The starting design is a 90-residue minibinder that rests two helices against its target, the S-adenosylmethionine decarboxylase proenzyme from Mucisphaera calidilacus.

Target: MADAHKHLIIRAETDNTPIDPEFVANWLSALVEKIDMKLLGILKPNPTVGYCDIAGNRGLTGVALIETSHIVIHAWDEPGPKGGKGLCQLDVYTCSDMDPQDVFDHFQVFQPTKISYKYLDRETDLIEIKI

Starting binder: GLSDEEIKRRMKNQANAAKYILKKLEKDFDDDGKISKSELKFIIKTMKYLVKKYFKDNPEEAEKFLKEMKDKGDLLSMYKAFLKFYKKIQ

In silico complex, binder last:
Amino acid sequence: MADAHKHLIIRAETDNTPIDPEFVANWLSALVEKIDMKLLGILKPNPTVGYCDIAGNRGLTGVALIETSHIVIHAWDEPGPKGGKGLCQLDVYTCSDMDPQDVFDHFQVFQPTKISYKYLDRETDLIEIKI
Amino acid sequence: GLSDEEIKRRMKNQANAAKYILKKLEKDFDDDGKISKSELKFIIKTMKYLVKKYFKDNPEEAEKFLKEMKDKGDLLSMYKAFLKFYKKIQ
């Protein structure tokens, strides 16, 4: 069993909400490297990113499959029912210790204006760690 | 096929990311929040990809611009060249 089980969950309103699957695939690959993890070669392409062009739900979903872990991003570049800015949701699950500041720093290219997070230690339960 | 308009929308994300990185590069390299190699690579890679898409029917123009970016020799100049290009095609 891995030595660490950490899960960072980010919800952010963003001024530079991504819409280009290639940009997000490159961003995910860079994040995987930044937190010192490795992509699994069995998923092709990895990361995999798709854009959903459906009225009322336009946005992208990106997945990076990494060694016993994952990163998932969802981004909606259109204002929701409440109006306003785009929205990003990010899940970073790692089987090793990471510095969550690396994730927040990498996330800044999306220009978050409101950000909420939960950082969980999942080794023995679902325990919130304050950052 | 992507339309020219959709390529420009995607270039907006890239331009905004480039502006952020440019500010970090000009502000202070002594800042504890240094830009990683991975961060620099993904932005440059995406810039080059979008230029090639924009010039899909004129690959000689794409190669000319990409050579000019490479010949600058430093990241600050590469980012500035891309932002100037983006502004020009608006």

The binder's first helix follows a target loop, where binder N13 hydrogen-bonds to target N16 and the backbone of T17 and I19. On the second helix, binder F42 sits among target F23, N26, W27, A30, H106 and V109. Salt bridges join binder R9, R10 and E39 to target D77, D20 and K34, respectively.

All structures and binding effects here are computed estimates, not measurements. Each variant builds on the incumbent, the best design so far, and is compared with it. Residues are the binder's unless marked as the target's.

## Variant 1

Does N13D+S36I+F42M compromise predicted binding?

Result: Yes, severely. No reliable pose emerges. Aspartate lacks N13's side-chain hydrogen-bond donor and methionine lacks F42's ring, so either could be responsible; S36 only grazed target K34.

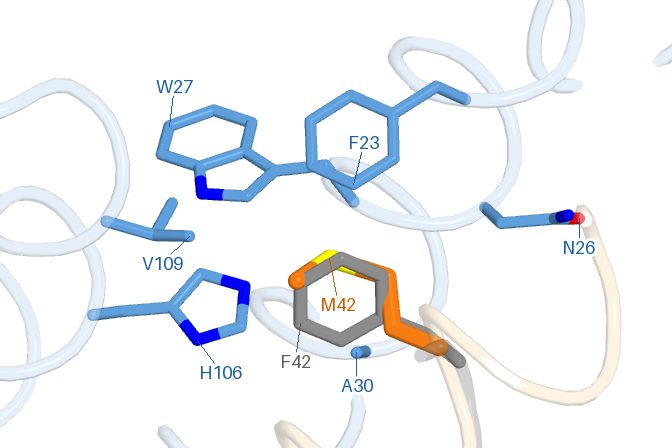
F42M near target F23, W27 and H106, with the old side chain gray, the new one orange and target residues blue. Dashes in these pictures mark polar contacts in a single prediction; the text goes by what most predictions agree on, which may be fewer bonds.

## Variant 2

What is the predicted binding consequence of R9L+R10W+A17Q?

Result: Greatly reduced binding. The placement becomes uncertain. Removing both arginines forfeits the bridges to target D77 and D20, while glutamine brings a polar group where A17 touched target V109.

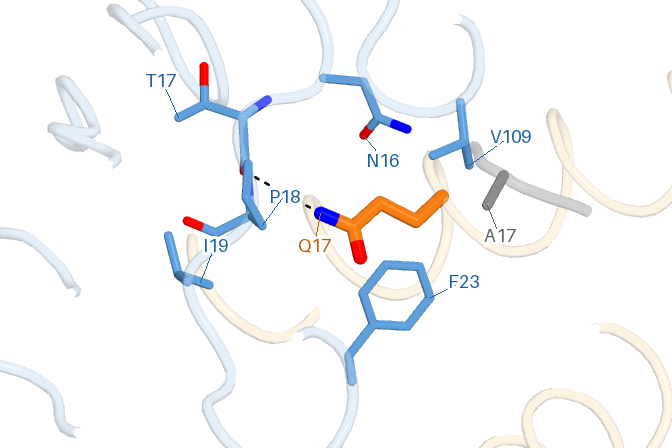
A17Q with target N16, F23 and V109.

## Variant 3

With R10A+K12R+F42L, is predicted binding increased, decreased or unchanged?

Result: Sharply decreased. There is no dependable pose. K12R conserves a peripheral charge, so losing R10's salt bridge or F42's broad aromatic face seems the likelier cause.

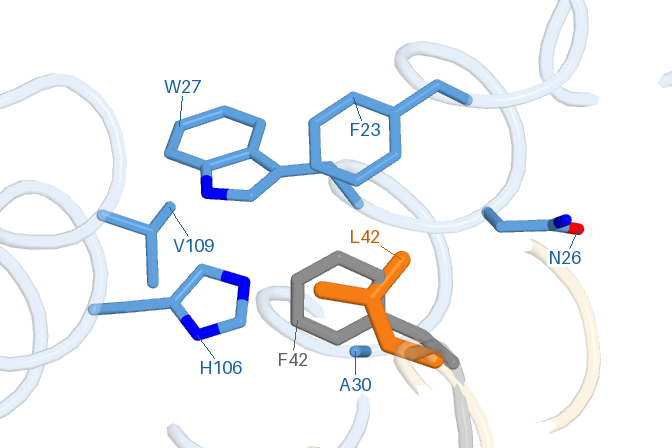
F42L among target F23, W27, A30 and V109.

## Variant 4

Is modelled binding worse or better with R9H+Y20F+E39G?

Result: Much worse. The binder finds no convincing position. R9H and E39G remove the charges paired with target D77 and K34, and glycine may loosen the helix. Y20F takes a hydroxyl from the ring beside target Q108 and V109.

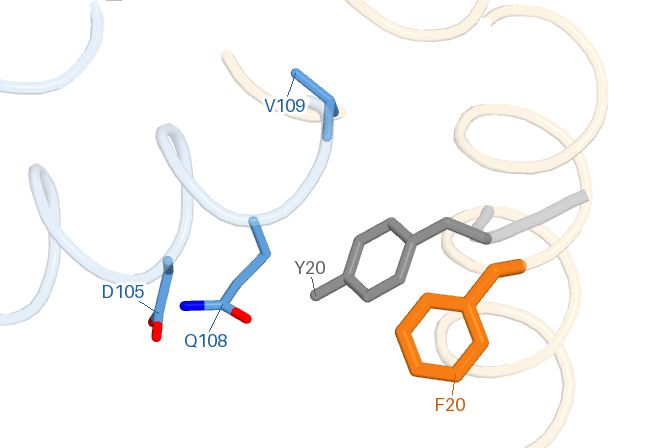
Y20F beside target D105, Q108 and V109.

## Variant 5

Does R9W+K12G+F42V leave predicted affinity intact?

Result: No, it drops steeply. The pose is unresolved. Tryptophan cannot form R9's salt bridge, glycine favors helices poorly, and valine probably cannot span the target surface that F42 covered.

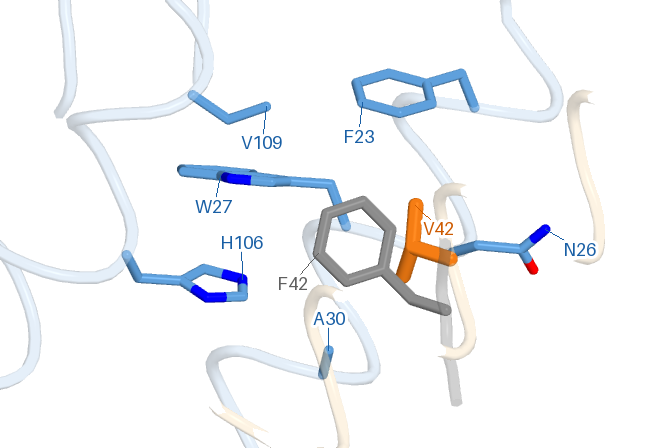
F42V with target F23, W27, H106 and V109.

## Variant 6

Is A17L+E39Q+F42S expected to compromise binding?

Result: Yes, badly. No trustworthy complex forms. Leucine keeps position 17 nonpolar, but glutamine neutralizes the partner of target K34, and small, polar serine likely leaves F42's hydrophobic patch uncovered.

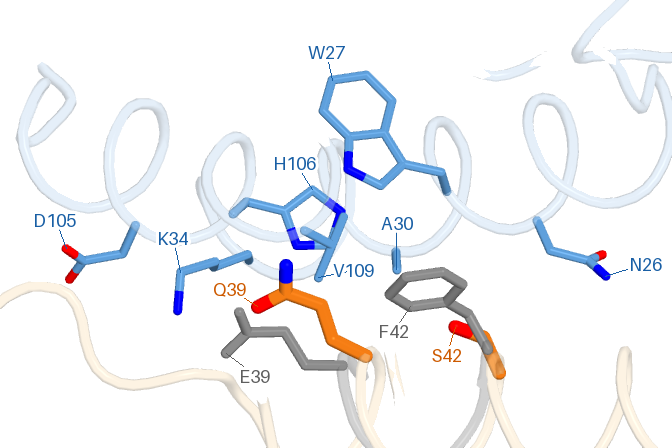
F42S and E39Q near target W27 and K34, with the variant laid onto the earlier design's pose.

## Variant 7

What does E6K+Y20T+K45F do to predicted binding?

Result: It falls heavily. With no settled pose, the cause is unclear. The variant reverses a charge skimming target I19, shortens the side chain against target Q108 and V109, and puts a ring where K45 met polar target N26.

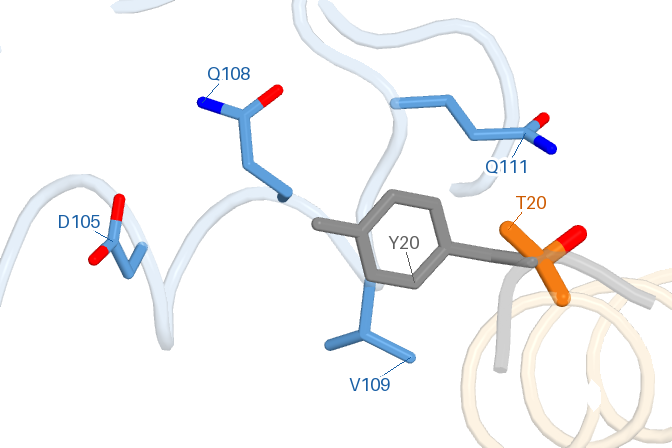
Y20T near target Q108, V109 and Q111.

## Variant 8

Does N13H+A17I+K45N increase, decrease or preserve predicted binding?

Result: It increases. The binder shifts. H13 retains hydrogen bonds to target N16 and the T17 backbone, I17 meets target F23 instead of V109, and N45 gives up the contact with target N26.

R9 and K41 gain bridges to target E78 and E33, although F42 loses target N26 and V109, and E6 approaches the like-charged target D53. Hydrophobic packing and new charge pairs plausibly outweigh these costs, but no substitution can take sole credit. This becomes the incumbent.

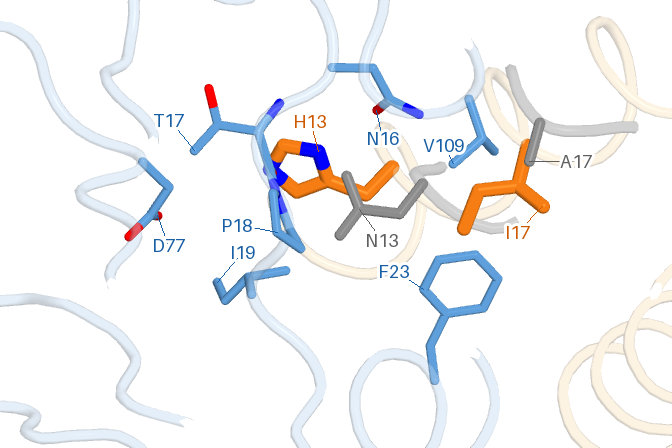
N13H and A17I with target N16, T17, F23 and V109.

## Variant 9

Is predicted binding worse or better with R9F+H13Y+N16R?

Result: Far worse. The model cannot place the binder securely. Phenylalanine cannot replace R9's bridges to target D77 and E78, and the larger residues at 13 and 16 may crowd target N16.

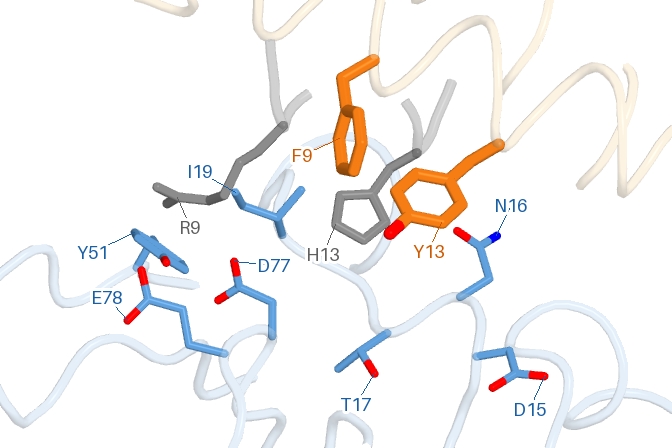
H13Y and R9F near target N16, D77 and E78, with the variant laid onto the earlier design's pose.

## Variant 10

Does predicted affinity survive E39N+K41R+K53Q intact?

Result: No, it plunges. The binder moves, and N39 brushes target H106 instead of K34. Q53 loses K53's bridges to target D20 and E22. R41, though still positive, loses target E33, and R9 loses target E78. Fewer charge pairs probably explain the decline.

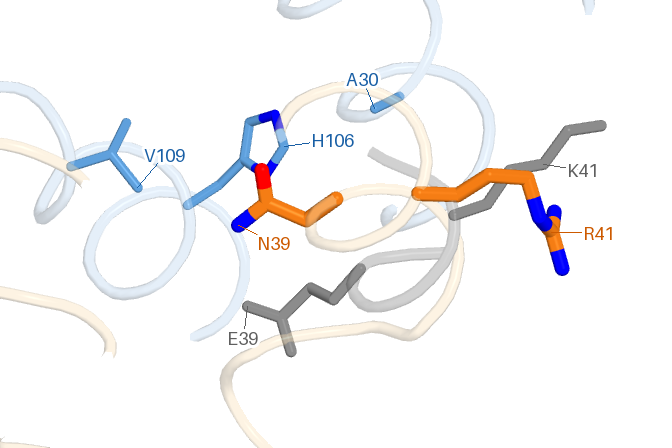
E39N and K41R with target A30, H106 and V109, with the old binder laid onto the new pose.

## Variant 11

Does I17L+E39D+T46S compromise modelled binding?

Result: No, it is an improvement. D39 forms a salt bridge with target K34, which the longer E39 was by now only grazing. L17 still packs against target F23, and position 46 still just brushes it.

H13 trades target T17 for F23, and F42 regains target V109. The restored bridge and added packing may together explain the gain. This is the new incumbent.

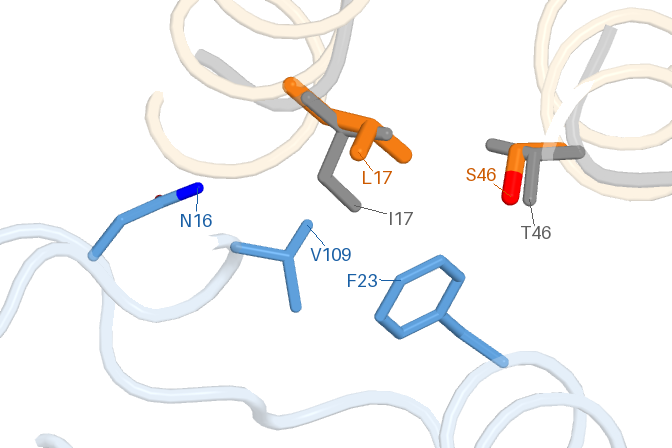
I17L and T46S with target N16, F23 and V109.

## Variant 12

What is the expected effect of R9K+R10L+K56P on binding?

Result: Strongly reduced binding. K9 keeps the bridge to target D77 but loses R9's bridge to target E78 and hydrogen bond to target Y51, suggesting that arginine's branched tip serves more partners. L10 loses target D20, and F42 slips off target V109. Position 56 has no stable contact either way.

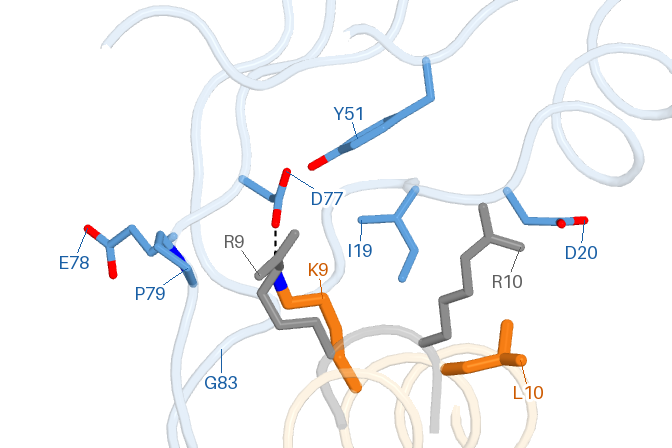
R9K and R10L near target D20, Y51, D77 and E78.

## Variant 13

Is computed binding increased, decreased or unchanged by Y20F+Y49I+M69I?

Result: Greatly decreased. I49 still packs against target E22 and F23 and adds N26, but lacks Y49's hydrogen bond to target D20, a plausible cost. R9 also packs less against target D77 and E78. F20 keeps its contacts and adds target Q111, while position 69 stays off the interface.

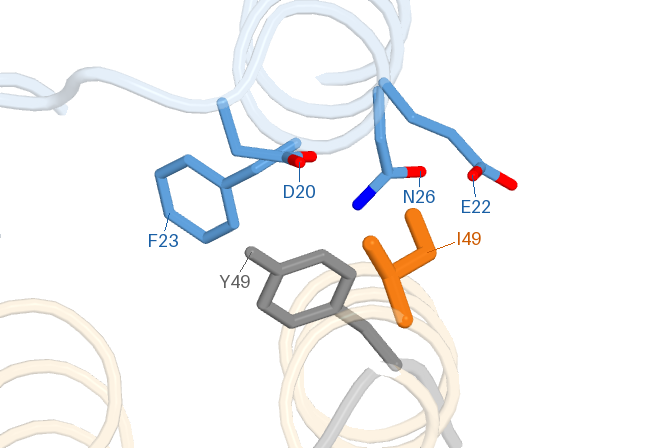
Y49I with target D20, E22, F23 and N26.

## Variant 14

Does R10A+N16I+Y20F make predicted binding worse or better?

Result: Much worse. A10 loses the bridge to target D20 and most contact with target I19, probably the main damage. R9 and F42 also lose some packing. I16 keeps target N16 and adds Q111, and F20 preserves the tyrosine's contacts.

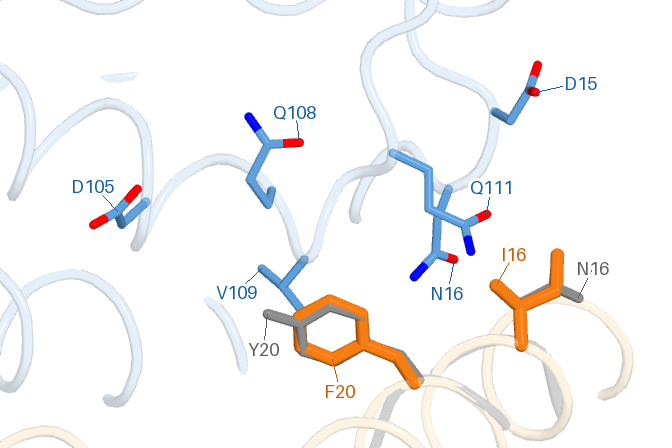
N16I and Y20F near target N16, Q108, V109 and Q111.

## Variant 15

Does E6D+L17I+Y20E leave modelled affinity intact?

Result: No, it drops substantially. D6 withdraws from target D53, and I17 still meets target F23. E20 hydrogen-bonds to target Q111 but loses Q108, and its charge may suit target V109 poorly. Elsewhere, R10 loses its bridge to target D20, and H13 leaves target F23.

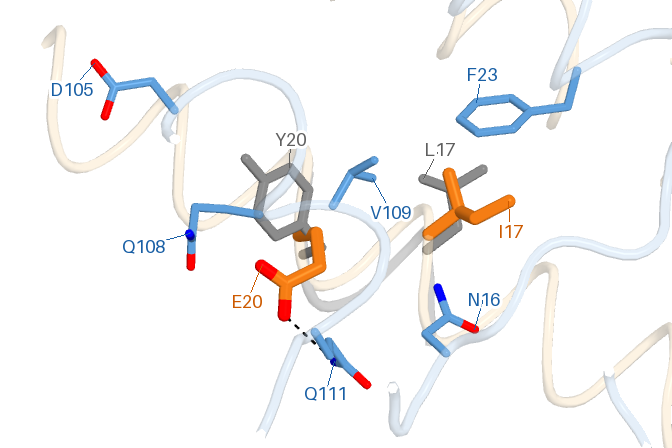
Y20E and L17I with target F23, Q108, V109 and Q111.

## Variant 16

Does H13N+L17F+K41L compromise predicted binding?

Result: Yes, severely. No credible pose remains. Asparagine was tolerated at 13 in the starting design, so suspicion leans toward F17 crowding target F23 or L41 losing the bridge to target E33.

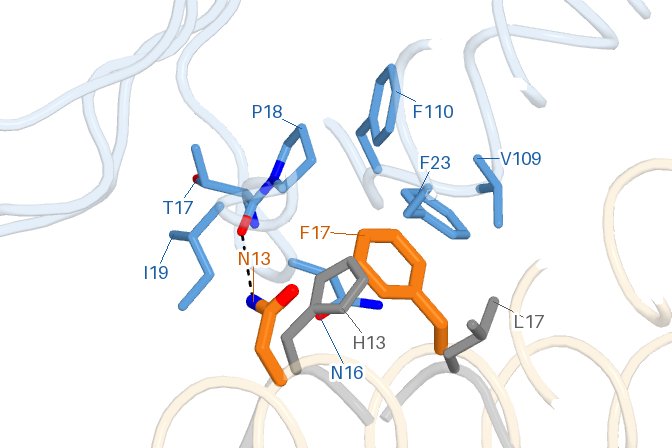
L17F and H13N near target N16, F23 and V109.

## Variant 17

What is the predicted outcome for binding with R9K+H13F+D39L?

Result: Reduced binding. The binder shifts. F13 packs widely, reaching target P18, F23 and F110, and L39 meets target F23 and W27. However, the bridges to target K34 and E33 disappear, and K9 retains only target E78. The extra hydrophobic contact apparently cannot repay those losses.

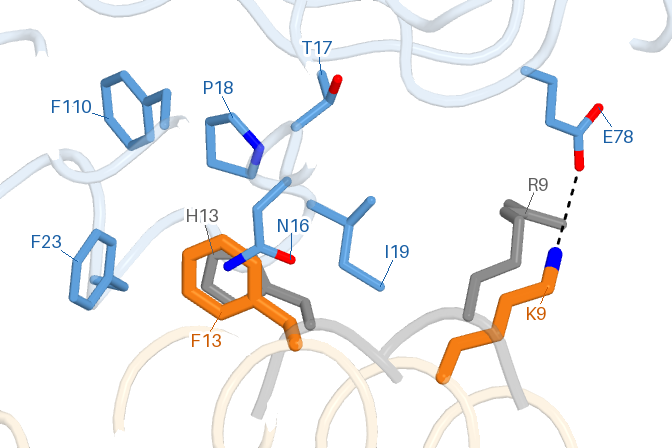
H13F and R9K with target P18, F23, E78 and F110.

## What the target wants

The best design is variant 11, carrying N13H+A17L+E39D+K45N+T46S. Its modelled interface is confident, and it is predicted to bind far better than the start.

Final binder: GLSDEEIKRRMKHQANLAKYILKKLEKDFDDDGKISKSDLKFIINSMKYLVKKYFKDNPEEAEKFLKEMKDKGDLLSMYKAFLKFYKKIQ

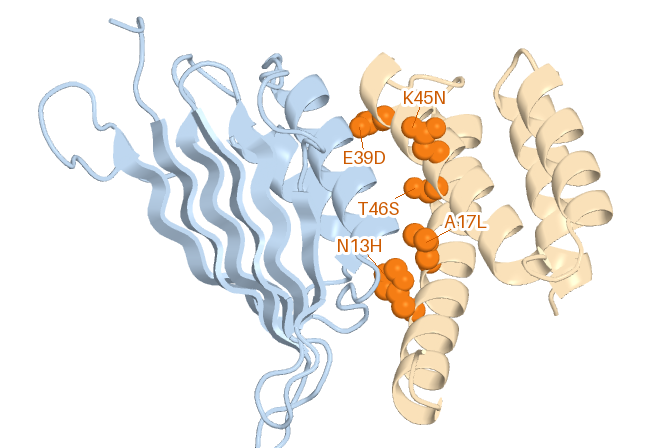
The final complex, with the target pale blue, the binder pale orange and side chains that differ from the start as orange spheres.

Because substitutions always came in groups, the preferences at each position are inferences. The predictions favor a hydrophobic center around target F23: phenylalanine at 42, a medium aliphatic residue such as leucine at 17, and histidine at 13 beside target N16. They also favor tyrosine at 20 against target Q108 and V109, and at 49, where the hydroxyl reaches target D20.

Around that center, they favor complementary charges: R9 for target D77 and E78, R10 for target D20, K41 for target E33, K53 for target D20 and E22, and D39 for target K34. They argue against shrinking F42, shortening or neutralizing the arginines, and trading salt bridges for extra hydrophobic contact.